# Editing an antibody Fv against ribonuclease VapC

The target is the bacterial ribonuclease VapC: MVVDTSAVLAVLLGAPPAAALVEQLHAAVQPAVAAPTRTEILLVALVKLGEVGRNRAEQFLEQQVILTIPWDQALADAAADAFQRFGRGRHPAGLNFGDCFSYALARHFRVPLLFVGDDFSRTDLPSLR

The starting Fv, with its heavy chain (HC) and light chain (LC) each numbered sequentially: VH: EVQLVQSGAEVKKPGESLRISCKGSGYTFTDFSIEWVRQMPGKGLEWMGDINPKSGVATYSPSFQGHVTISADKSISTAYLQWSSLKASDTAMYYCARPLNVETSALAYWGQGTLVTVSS VL: DIVMTQTPLSLPVTPGEPASISCKSSQSLLYEGLQFNMQTWYLQKPGQSPQLLIYWVSKRFSGVPDRFSGSGSGTDFTLKISRVEAEDVGVYYCQNVVRARLTFGQGTKLEIK

Predicted complex (target, then binder):
Amino acid sequence: MVVDTSAVLAVLLGAPPAAALVEQLHAAVQPAVAAPTRTEILLVALVKLGEVGRNRAEQFLEQQVILTIPWDQALADAAADAFQRFGRGRHPAGLNFGDCFSYALARHFRVPLLFVGDDFSRTDLPSLR
Amino acid sequence: EVQLVQSGAEVKKPGESLRISCKGSGYTFTDFSIEWVRQMPGKGLEWMGDINPKSGVATYSPSFQGHVTISADKSISTAYLQWSSLKASDTAMYYCARPLNVETSALAYWGQGTLVTVSS
Amino acid sequence: DIVMTQTPLSLPVTPGEPASISCKSSQSLLYEGLQFNMQTWYLQKPGQSPQLLIYWVSKRFSGVPDRFSGSGSGTDFTLKISRVEAEDVGVYYCQNVVRARLTFGQGTKLEIK
């Protein structure tokens, strides 16, 4: 299972789906984030919640045993292809820069993606629910 | 009870169009991709592409990009494989298949196959 | 491009004896610390659709006899049949996920000699 920034932030901010997201993480086979997605999570947590928020994000990733996947050229090219195909201004899915890393990792390995919102549901990724 | 039932065998001439179908039953059709696999006479299995029936978004093997169209009508739980202009080299058995679950691409459920024969 | 190579391509076997089929990828399918176990085995009996045998490298699909076992990692995968039976004849295919694509080996034809 690949985890998008939107899912992690929903848990950290206590948004309504948080409990269901944590349950899905506990059931997951090898939850993982792209290395760029880890950076996005930490930066957004810092901006929204300060240093305490960044520390909580790091602790959450550790406690949930979320693996960080190194980002090589093959995955970088896959993320660029994701934008070309599903990107904002190009496709109704409207993926932004950050979304493309989560999409590319999940599609590259054909594993599910955990997210909040509608963007990824308009791609070829399988639905978890 | 999961079943994939494909349309019957086809005999066609080069240049003709064709659409074959794969109807899923015994499960929620929009929850799983449908994969298309070609088997040329006496040859192995070749992945052609897939579709997410919920979104209607298809992905193609580079070898088939631009030659075939994969689509679905989720209202009748049916996926399609379509050629606008058949070639003699399209003579093959065509299978549809569905993954076991969303966490793997292991194809647990297969249609019976549709034999397409293209000859002059 | 990553290819899946099966050996042998033809495997004549005496009933009751073991059989082993190798499948190798041209590049490793593993990322450091990540074990997405995506390797799969199928059997296509004469005149039939393919059927799933083994997924996630070593997990038997429902109804598959325990004489079938899968193993391997990285680039090298093996299907073993501990005691071949007449009903095991057919073509065996390995399959992996390669950059979002399903990639099959060439097939191994198992025959009773």
């Amino acid at each position: 299972m690949v985890v998008d920034t939107s899912a992690v932030l929903a848990v950290l901010l206590g948004a309504p789906p948080a409990a269901a997201l944590v349950e899905q993480l506990h059931a997951a086979v090898q939850p993982a984030v792209a290395a760029p997605t880890r950076t996005e999570i930490l930066l957004v947590a810092l901006v929204k919640l300060g240093e305490v928020g960044r520390n909580r994000a790091e602790q959450f990733l550790e406690q949930q045993v979320i693996l960080t996947i190194p980002w090589d050229q093959a995955l970088a090219d896959a993320a660029a292809d994701a934008f070309q195909r599903f990107g904002r201004g190009r496709h109704p899915a409207g993926l932004n820069f950050g979304d493309c890393f989560s999409y590319a990792l999940a599609r590259h390995f054909r594993v599910p993606l955990l997210f909040v919102g509608d963007d990824f549901s308009r791609t070829d990724l399988p639905s978890l629910r | 009870e999961v079943q994939l039932v494909q349309s019957g065998a086809e005999v066609k001439k080069p240049g003709e169009s064709l659409r074959i179908s794969c109807k899923g039953s015994g499960y929620t059709f929009t929850d799983f991709s449908i994969e298309w696999v070609r088997q040329m006479p006496g040859k192995g299995l070749e992945w052609m592409g897939d579709i997410n029936p919920k979104s209607g978004v298809a992905t193609y093997s580079p070898s088939f990009q631009g030659h075939v169209t994969i689509s679905a009508d989720k209202s009748i739980s049916t996926a399609y494989l379509q050629w606008s202009s058949l070639k003699a080299s399209d003579t093959a058995m065509y299978y549809c298949a569905r993954p076991l679950n969303v966490e793997t691409s292991a194809l647990a459920y297969w249609g019976q196959g549709t034999l397409v024969t293209v000859s002059s | 491009d990553i290819v899946m190579t099966q050996t042998p391509l033809s495997l004549p076997v005496t009933p009751g004896e073991p059989a082993s089929i190798s499948c190798k990828s041209s590049q490793s399918l593993l990322y450091e610390g990540l074990q997405f176990n995506m390797q799969t085995w199928y059997l296509q009996k004469p005149g039939q659709s393919p059927q799933l045998l083994i997924y996630w490298v070593s997990k038997r699909f429902s109804g598959v006899p325990d004489r079938f076992s899968g193993s391997g990692s990285g680039t090298d995968f093996t299907l073993k049949i501990s005691r071949v039976e007449a009903e095991d004849v057919g073509v065996y295919y390995c399959q992996n996920v390669v950059r979002a694509r399903l990639t099959f080996g060439q097939g191994t034809k198992l025959e009773i000699k």

All structures and outcomes here are computed predictions, and none comes from an experiment.

## 1. HC Asn52 to Gln

Our calculations indicate that changing HC Asn52 to Gln, in CDR-H2, strongly favors complex formation. The starting Fv cannot be placed reliably on the target, whereas this design settles into a defined pose with HC Gln52 resting against target Asp124.

Gln keeps the neutral amide and adds one methylene of reach. With no earlier contacts to compare, though, we cannot say that reach explains so large a gain. This design becomes the baseline.

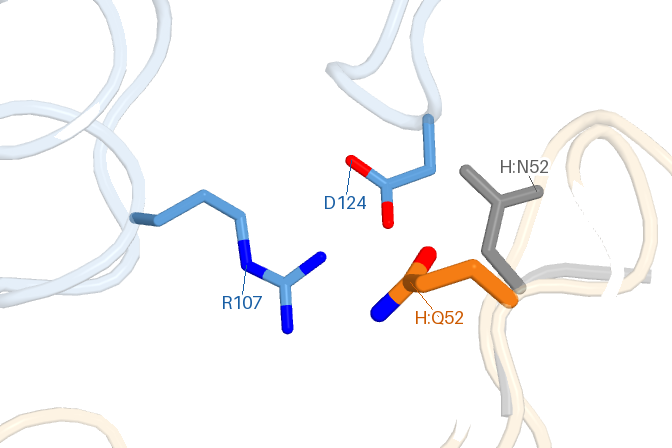
HC Asn52 to Gln beside target Arg107 and Asp124, with the old binder overlaid on the new pose, the old side chain in gray, the new one in orange and target residues in blue. Each close-up shows one of several predicted models, with close polar atoms joined by dashes; only those that persist from model to model count as bonds in the text.

## 2. HC Glu103 to Met and LC Ala100 to Gln

Against the target, the design with HC Glu103 to Met and LC Ala100 to Gln is predicted to perform far worse than the baseline. Beforehand, HC Glu103 in CDR-H3 only grazes target Pro112. LC Ala100 in CDR-L3 is more involved, lying against target His108 and hydrogen bonding through its backbone to the His108 backbone and to target Arg110.

Afterward there is no dependable pose. A long Gln may not fit where the two backbones come so close, but the lost HC charge could also matter. Neither edit is kept.

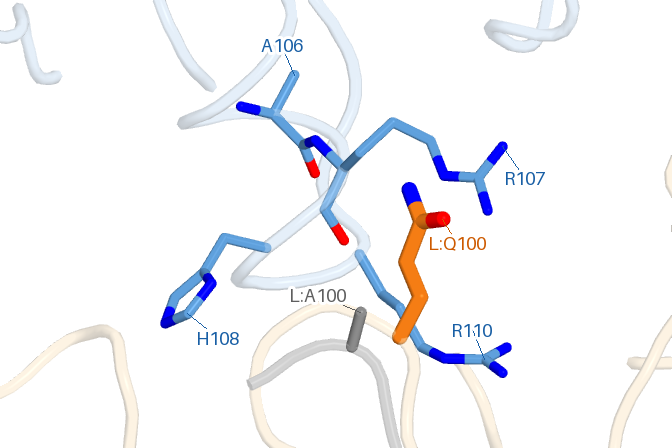
LC Ala100 to Gln, overlaid on the earlier pose near target Arg107, His108 and Arg110.

## 3. HC Gln52 to Tyr and LC Asn37 to Val

As far as predicted binding goes, pairing HC Gln52 to Tyr with LC Asn37 to Val is highly detrimental. In the baseline, HC Gln52 meets target Asp124, and LC Asn37 in CDR-L1 just brushes target Val29. The edited Fv has no convincing placement.

An aromatic ring may be too bulky beside target Asp124, or the branched, nonpolar Val may disturb CDR-L1. The two effects cannot be separated, and the baseline stands.

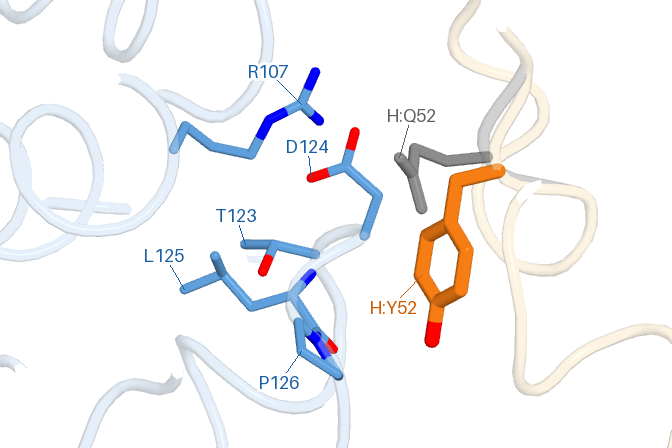
HC Gln52 to Tyr, overlaid on the earlier pose with target Arg107 and Thr123 through Pro126.

## 4. LC Phe36 to Ala and LC Ala100 to Gly

Our calculations indicate that LC Phe36 to Ala together with LC Ala100 to Gly is roughly neutral toward complex formation. LC position 36, in CDR-L1, has no persistent target contact as either Phe or Ala. LC Gly100 gives up the packing that Ala makes against target His108 but retains the backbone hydrogen bonds to target His108 and Arg110.

This suggests that the backbone matters more than the methyl group at LC position 100, although the edits could be offsetting each other. The baseline is unchanged.

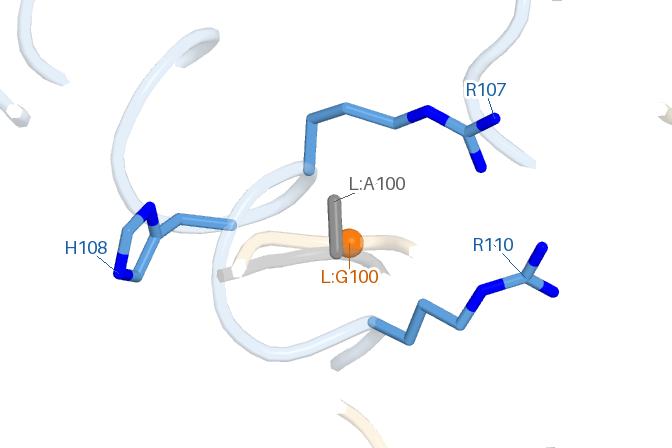
LC Ala100 to Gly beside target Arg107, His108 and Arg110.

## 5. HC Val102 to Phe

The HC Val102 to Phe design is predicted to perform worse against the target than the baseline. Both side chains sit against target Pro126 from CDR-H3, so the larger ring finds no additional partner.

The contacts alone do not explain the drop. Perhaps compact, beta-branched Val suits the loop's shape or the available space better. Val stays.

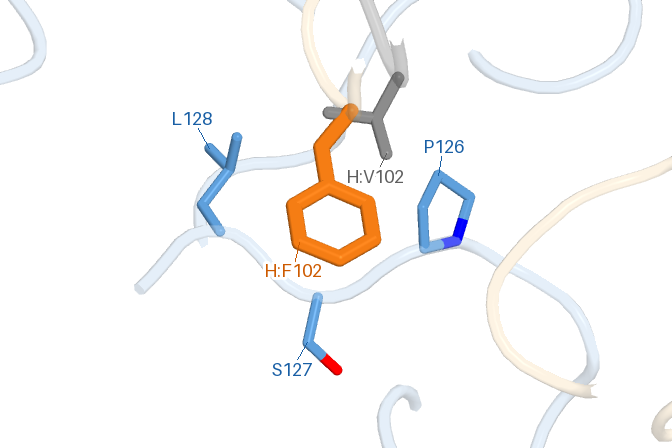
HC Val102 to Phe beside target Pro126, Ser127 and Leu128.

## 6. HC Lys54 to Asn

For modelled binding to the target, HC Lys54 to Asn is detrimental. The Lys reaches out from CDR-H2 to hydrogen bond with the backbone of target Ser121, while Asn makes no lasting contact.

Asn can donate a hydrogen bond too, but it is much shorter and uncharged, so it probably cannot span the same gap. The edit is dropped.

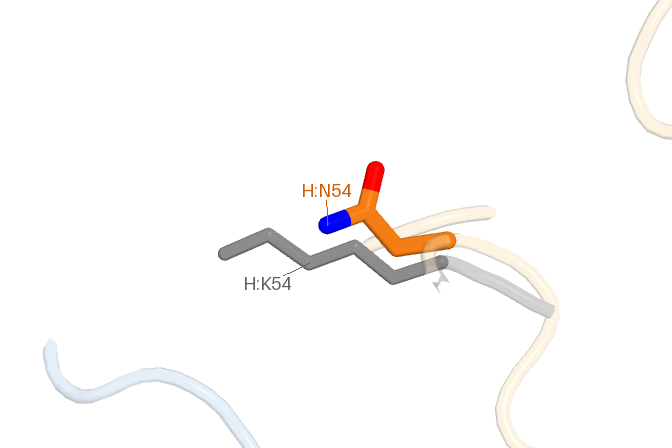
HC Lys54 to Asn, with the old binder overlaid on the new pose and no target residue near enough to draw.

## 7. LC Gln35 to Phe and LC Leu102 to Gln

Our calculations indicate that LC Gln35 to Phe plus LC Leu102 to Gln strongly disfavors complex formation. In the baseline, LC Gln35 in CDR-L1 leans on target Phe109, and LC Leu102 in CDR-L3 lies against target Arg110. With both edits, the pose becomes uncertain.

Two Phe rings can pack well together, but only given room and a suitable angle. Meanwhile, replacing Leu with a polar amide may remove nonpolar support for the target arginine. Either edit could be responsible, and both are discarded.

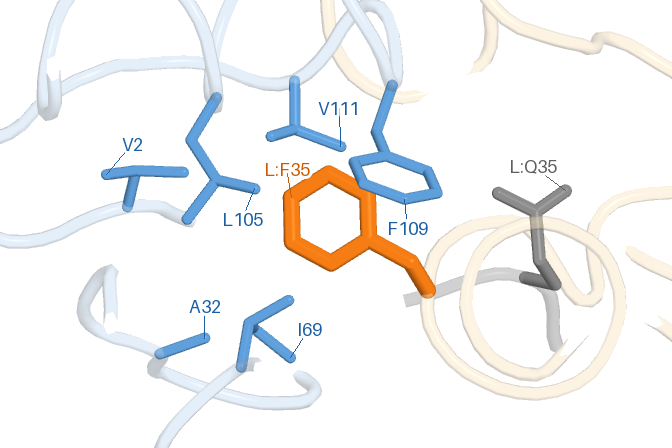
LC Gln35 to Phe, overlaid on the earlier pose among target residues including Ala32, Ile69, Phe109 and Val111.

## 8. HC Ala58 to Val and HC Ser105 to Tyr

Against the target, the design combining HC Ala58 to Val and HC Ser105 to Tyr is expected to do far worse than the baseline. HC Ala58 in CDR-H2 has no consistent target contact beforehand, and HC Ser105 in CDR-H3 only skims target Arg110. Once both are enlarged, no reliable pose emerges.

Light contact does not necessarily mean spare room. Tyr may crowd target Arg110, though an effect of Val on CDR-H2 cannot be excluded. Both small residues remain.

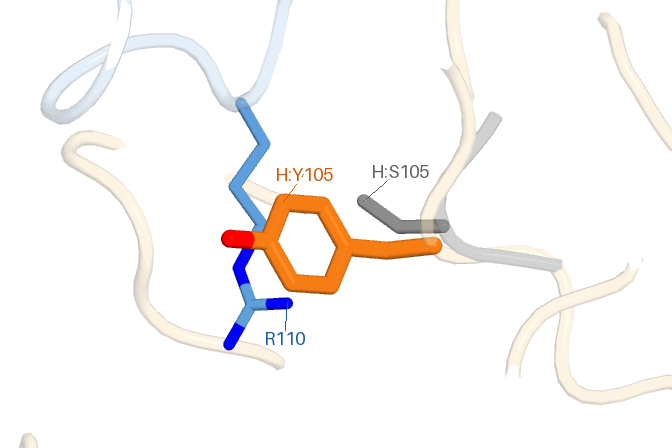
HC Ser105 to Tyr, overlaid on the earlier pose next to target Arg110.

## 9. HC Glu35 to Lys

As far as computed binding goes, HC Glu35 to Lys is severely detrimental. This CDR-H1 Glu forms a salt bridge with target Arg110, and with Lys in its place the Fv no longer docks in a well-defined way.

Because the edit comes alone, the loss belongs to this position. The likely reason is that charge reversal both removes an attraction and puts a positive group next to the arginine. Glu is retained.

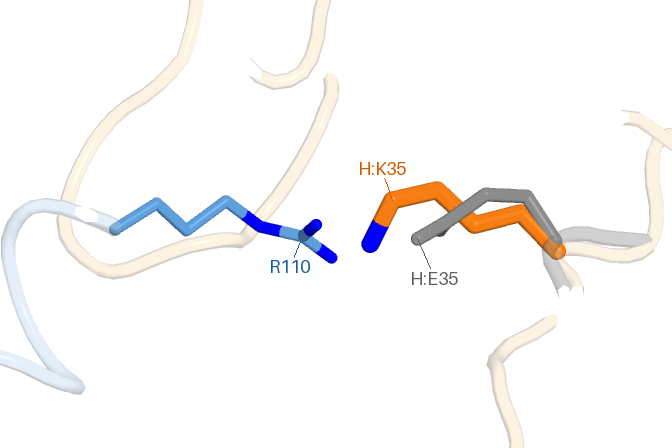
HC Glu35 to Lys, overlaid on the earlier pose next to target Arg110.

## 10. HC Ser105 to Gly and LC Val97 to Ser

Our calculations indicate that HC Ser105 to Gly with LC Val97 to Ser heavily disfavors complex formation. Both original residues border target Arg110, HC Ser105 only lightly and LC Val97, in CDR-L3, through direct packing. The new design lacks a trustworthy pose.

Gly may loosen CDR-H3, and Ser offers less nonpolar surface than Val. Neither edit is isolated or kept. Taken with design 8, the result suggests that the space around target Arg110 is sensitive to size changes in both directions.

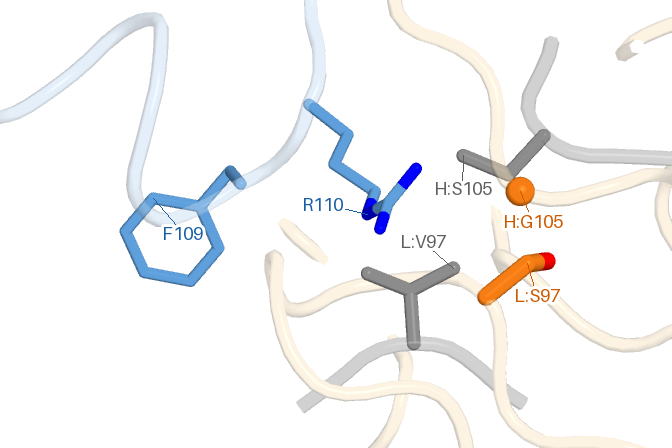
LC Val97 to Ser and HC Ser105 to Gly, overlaid on the earlier pose with target Phe109 and Arg110.

## 11. HC Ser33 to Tyr

The HC Ser33 to Tyr design is predicted to fare worse against the target than the baseline. Ser, in CDR-H1, makes only glancing contact with target Arg110. Tyr presses against target Arg107 and Pro126 and hydrogen bonds to the backbone of target Asp124. Elsewhere, LC Phe36 gains contact with target Phe109.

These added contacts do not account for the decline. Fitting the ring in may strain the interface or bury polar groups at a cost. The baseline keeps Ser.

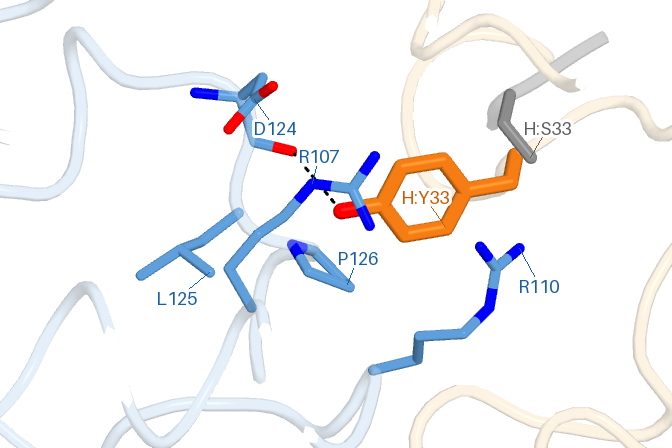
HC Ser33 to Tyr with target Arg107, Arg110 and Asp124 through Pro126.

## 12. LC Leu34 to Met and LC Ala100 to Gly

For predicted binding to the target, LC Leu34 to Met combined with LC Ala100 to Gly is beneficial. In CDR-L1, Leu contacts target Ala32, Ile69 and Phe109, while Met keeps the last two and trades Ala32 for Leu67. LC Gly100 again preserves the backbone hydrogen bonds to target His108 and Arg110. New hydrogen bonds also appear in CDR-H2, from HC Lys54 to target Ser127 and from HC Thr59 and the HC Ala58 backbone to target Arg85.

Flexible, unbranched Met may adapt better to this hydrophobic patch and let the whole Fv settle. Design 4 makes Met the tempting explanation, but Gly has a different partner edit there, so the credit stays with the pair. Both enter the baseline.

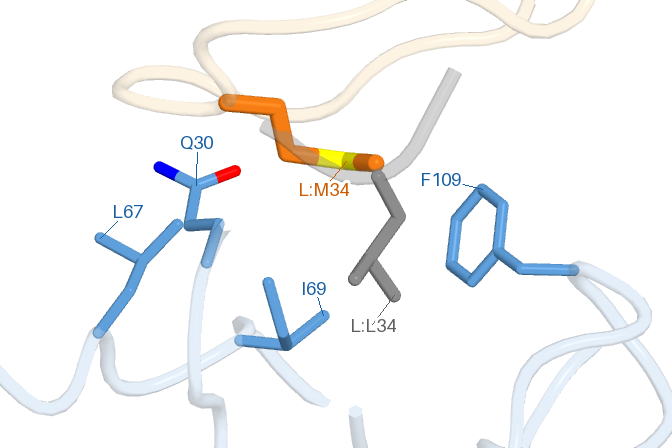
LC Leu34 to Met near target Gln30, Leu67, Ile69 and Phe109, with the old binder overlaid on the new pose.

## 13. LC Met38 to Gln

Our calculations indicate that LC Met38 to Gln favors complex formation. Met, in CDR-L1, is only in marginal contact with target Phe109, Arg110 and Val111. Gln hydrogen bonds to the backbone of target Phe109 and Arg110.

The side chains are similar in length, but an amide can donate hydrogen bonds where a thioether cannot. This position appears to face polar backbone, even though hydrophobic target side chains lie nearby. The edit joins the baseline.

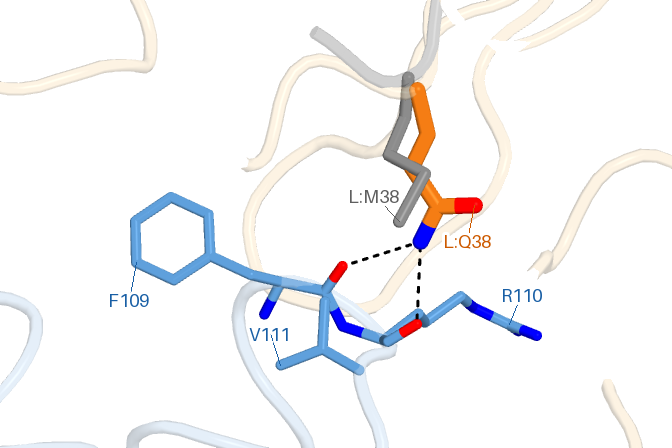
LC Met38 to Gln beside target Phe109, Arg110 and Val111.

## 14. HC Gln52 to Asn and HC Glu103 to Gln

Against the target, the design with HC Gln52 to Asn and HC Glu103 to Gln is predicted to perform better than the baseline. HC Asn52 still rests on target Asp124 and adds hydrogen bonds to the backbone of target Thr123 and Leu125. HC Glu103, which by now sits against target Pro112, gives way to a Gln that lightly brushes target Met1, Val29, Pro112 and Leu128. The LC Gly100 backbone also gains a hydrogen bond to target Arg107.

This reverses the edit from design 1. The shorter amide may fit well now that other edits support the pose, or removing the charge at HC position 103 may supply the gain. Both edits are carried forward.

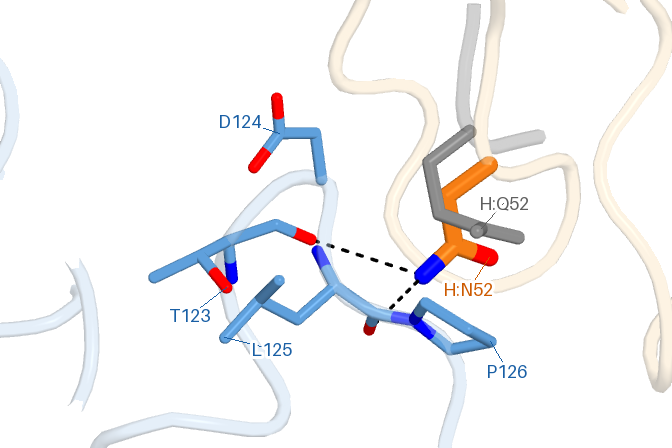
HC Gln52 to Asn beside target Thr123, Asp124, Leu125 and Pro126.

## What this target wants from a binder

Design 14 is the best overall and is predicted to bind far better than the start. Its net edits are HC Glu103 to Gln, LC Leu34 to Met, LC Met38 to Gln and LC Ala100 to Gly.

Its sequence: VH: EVQLVQSGAEVKKPGESLRISCKGSGYTFTDFSIEWVRQMPGKGLEWMGDINPKSGVATYSPSFQGHVTISADKSISTAYLQWSSLKASDTAMYYCARPLNVQTSALAYWGQGTLVTVSS VL: DIVMTQTPLSLPVTPGEPASISCKSSQSLLYEGMQFNQQTWYLQKPGQSPQLLIYWVSKRFSGVPDRFSGSGSGTDFTLKISRVEAEDVGVYYCQNVVRGRLTFGQGTKLEIK

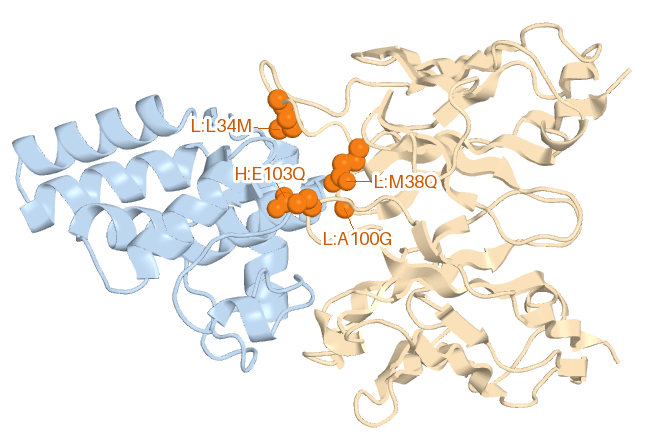
The whole final complex, with the target in pale blue, the binder in pale orange and side chains that differ from the start as orange spheres.

The predictions favor an acidic, closely fitted pocket for target Arg110. HC Glu35 and HC Asp50 form salt bridges to it, with the latter also pairing with target Arg107. Small HC Ser105 and aliphatic LC Val97 and LC Leu102 line the pocket.

Around target Ile69 and Phe109, they favor hydrophobic side chains. LC Tyr31 and LC Met34 contact both residues, and LC Leu30 and LC Phe36 add cover over Phe109. Along the target backbone, they favor hydrogen bonding amides at LC position 38 and HC position 52, where the choice of Asn or Gln seems to depend on context. Gly or Ala at LC position 100 lets the two backbones meet.

The predictions argue against a positive charge at HC position 35, aromatic bulk at HC positions 33 and 102, and shortening HC Lys54 to Asn. Less directly, the paired edits caution against resizing the residues around target Arg110 or making its aliphatic neighbors polar.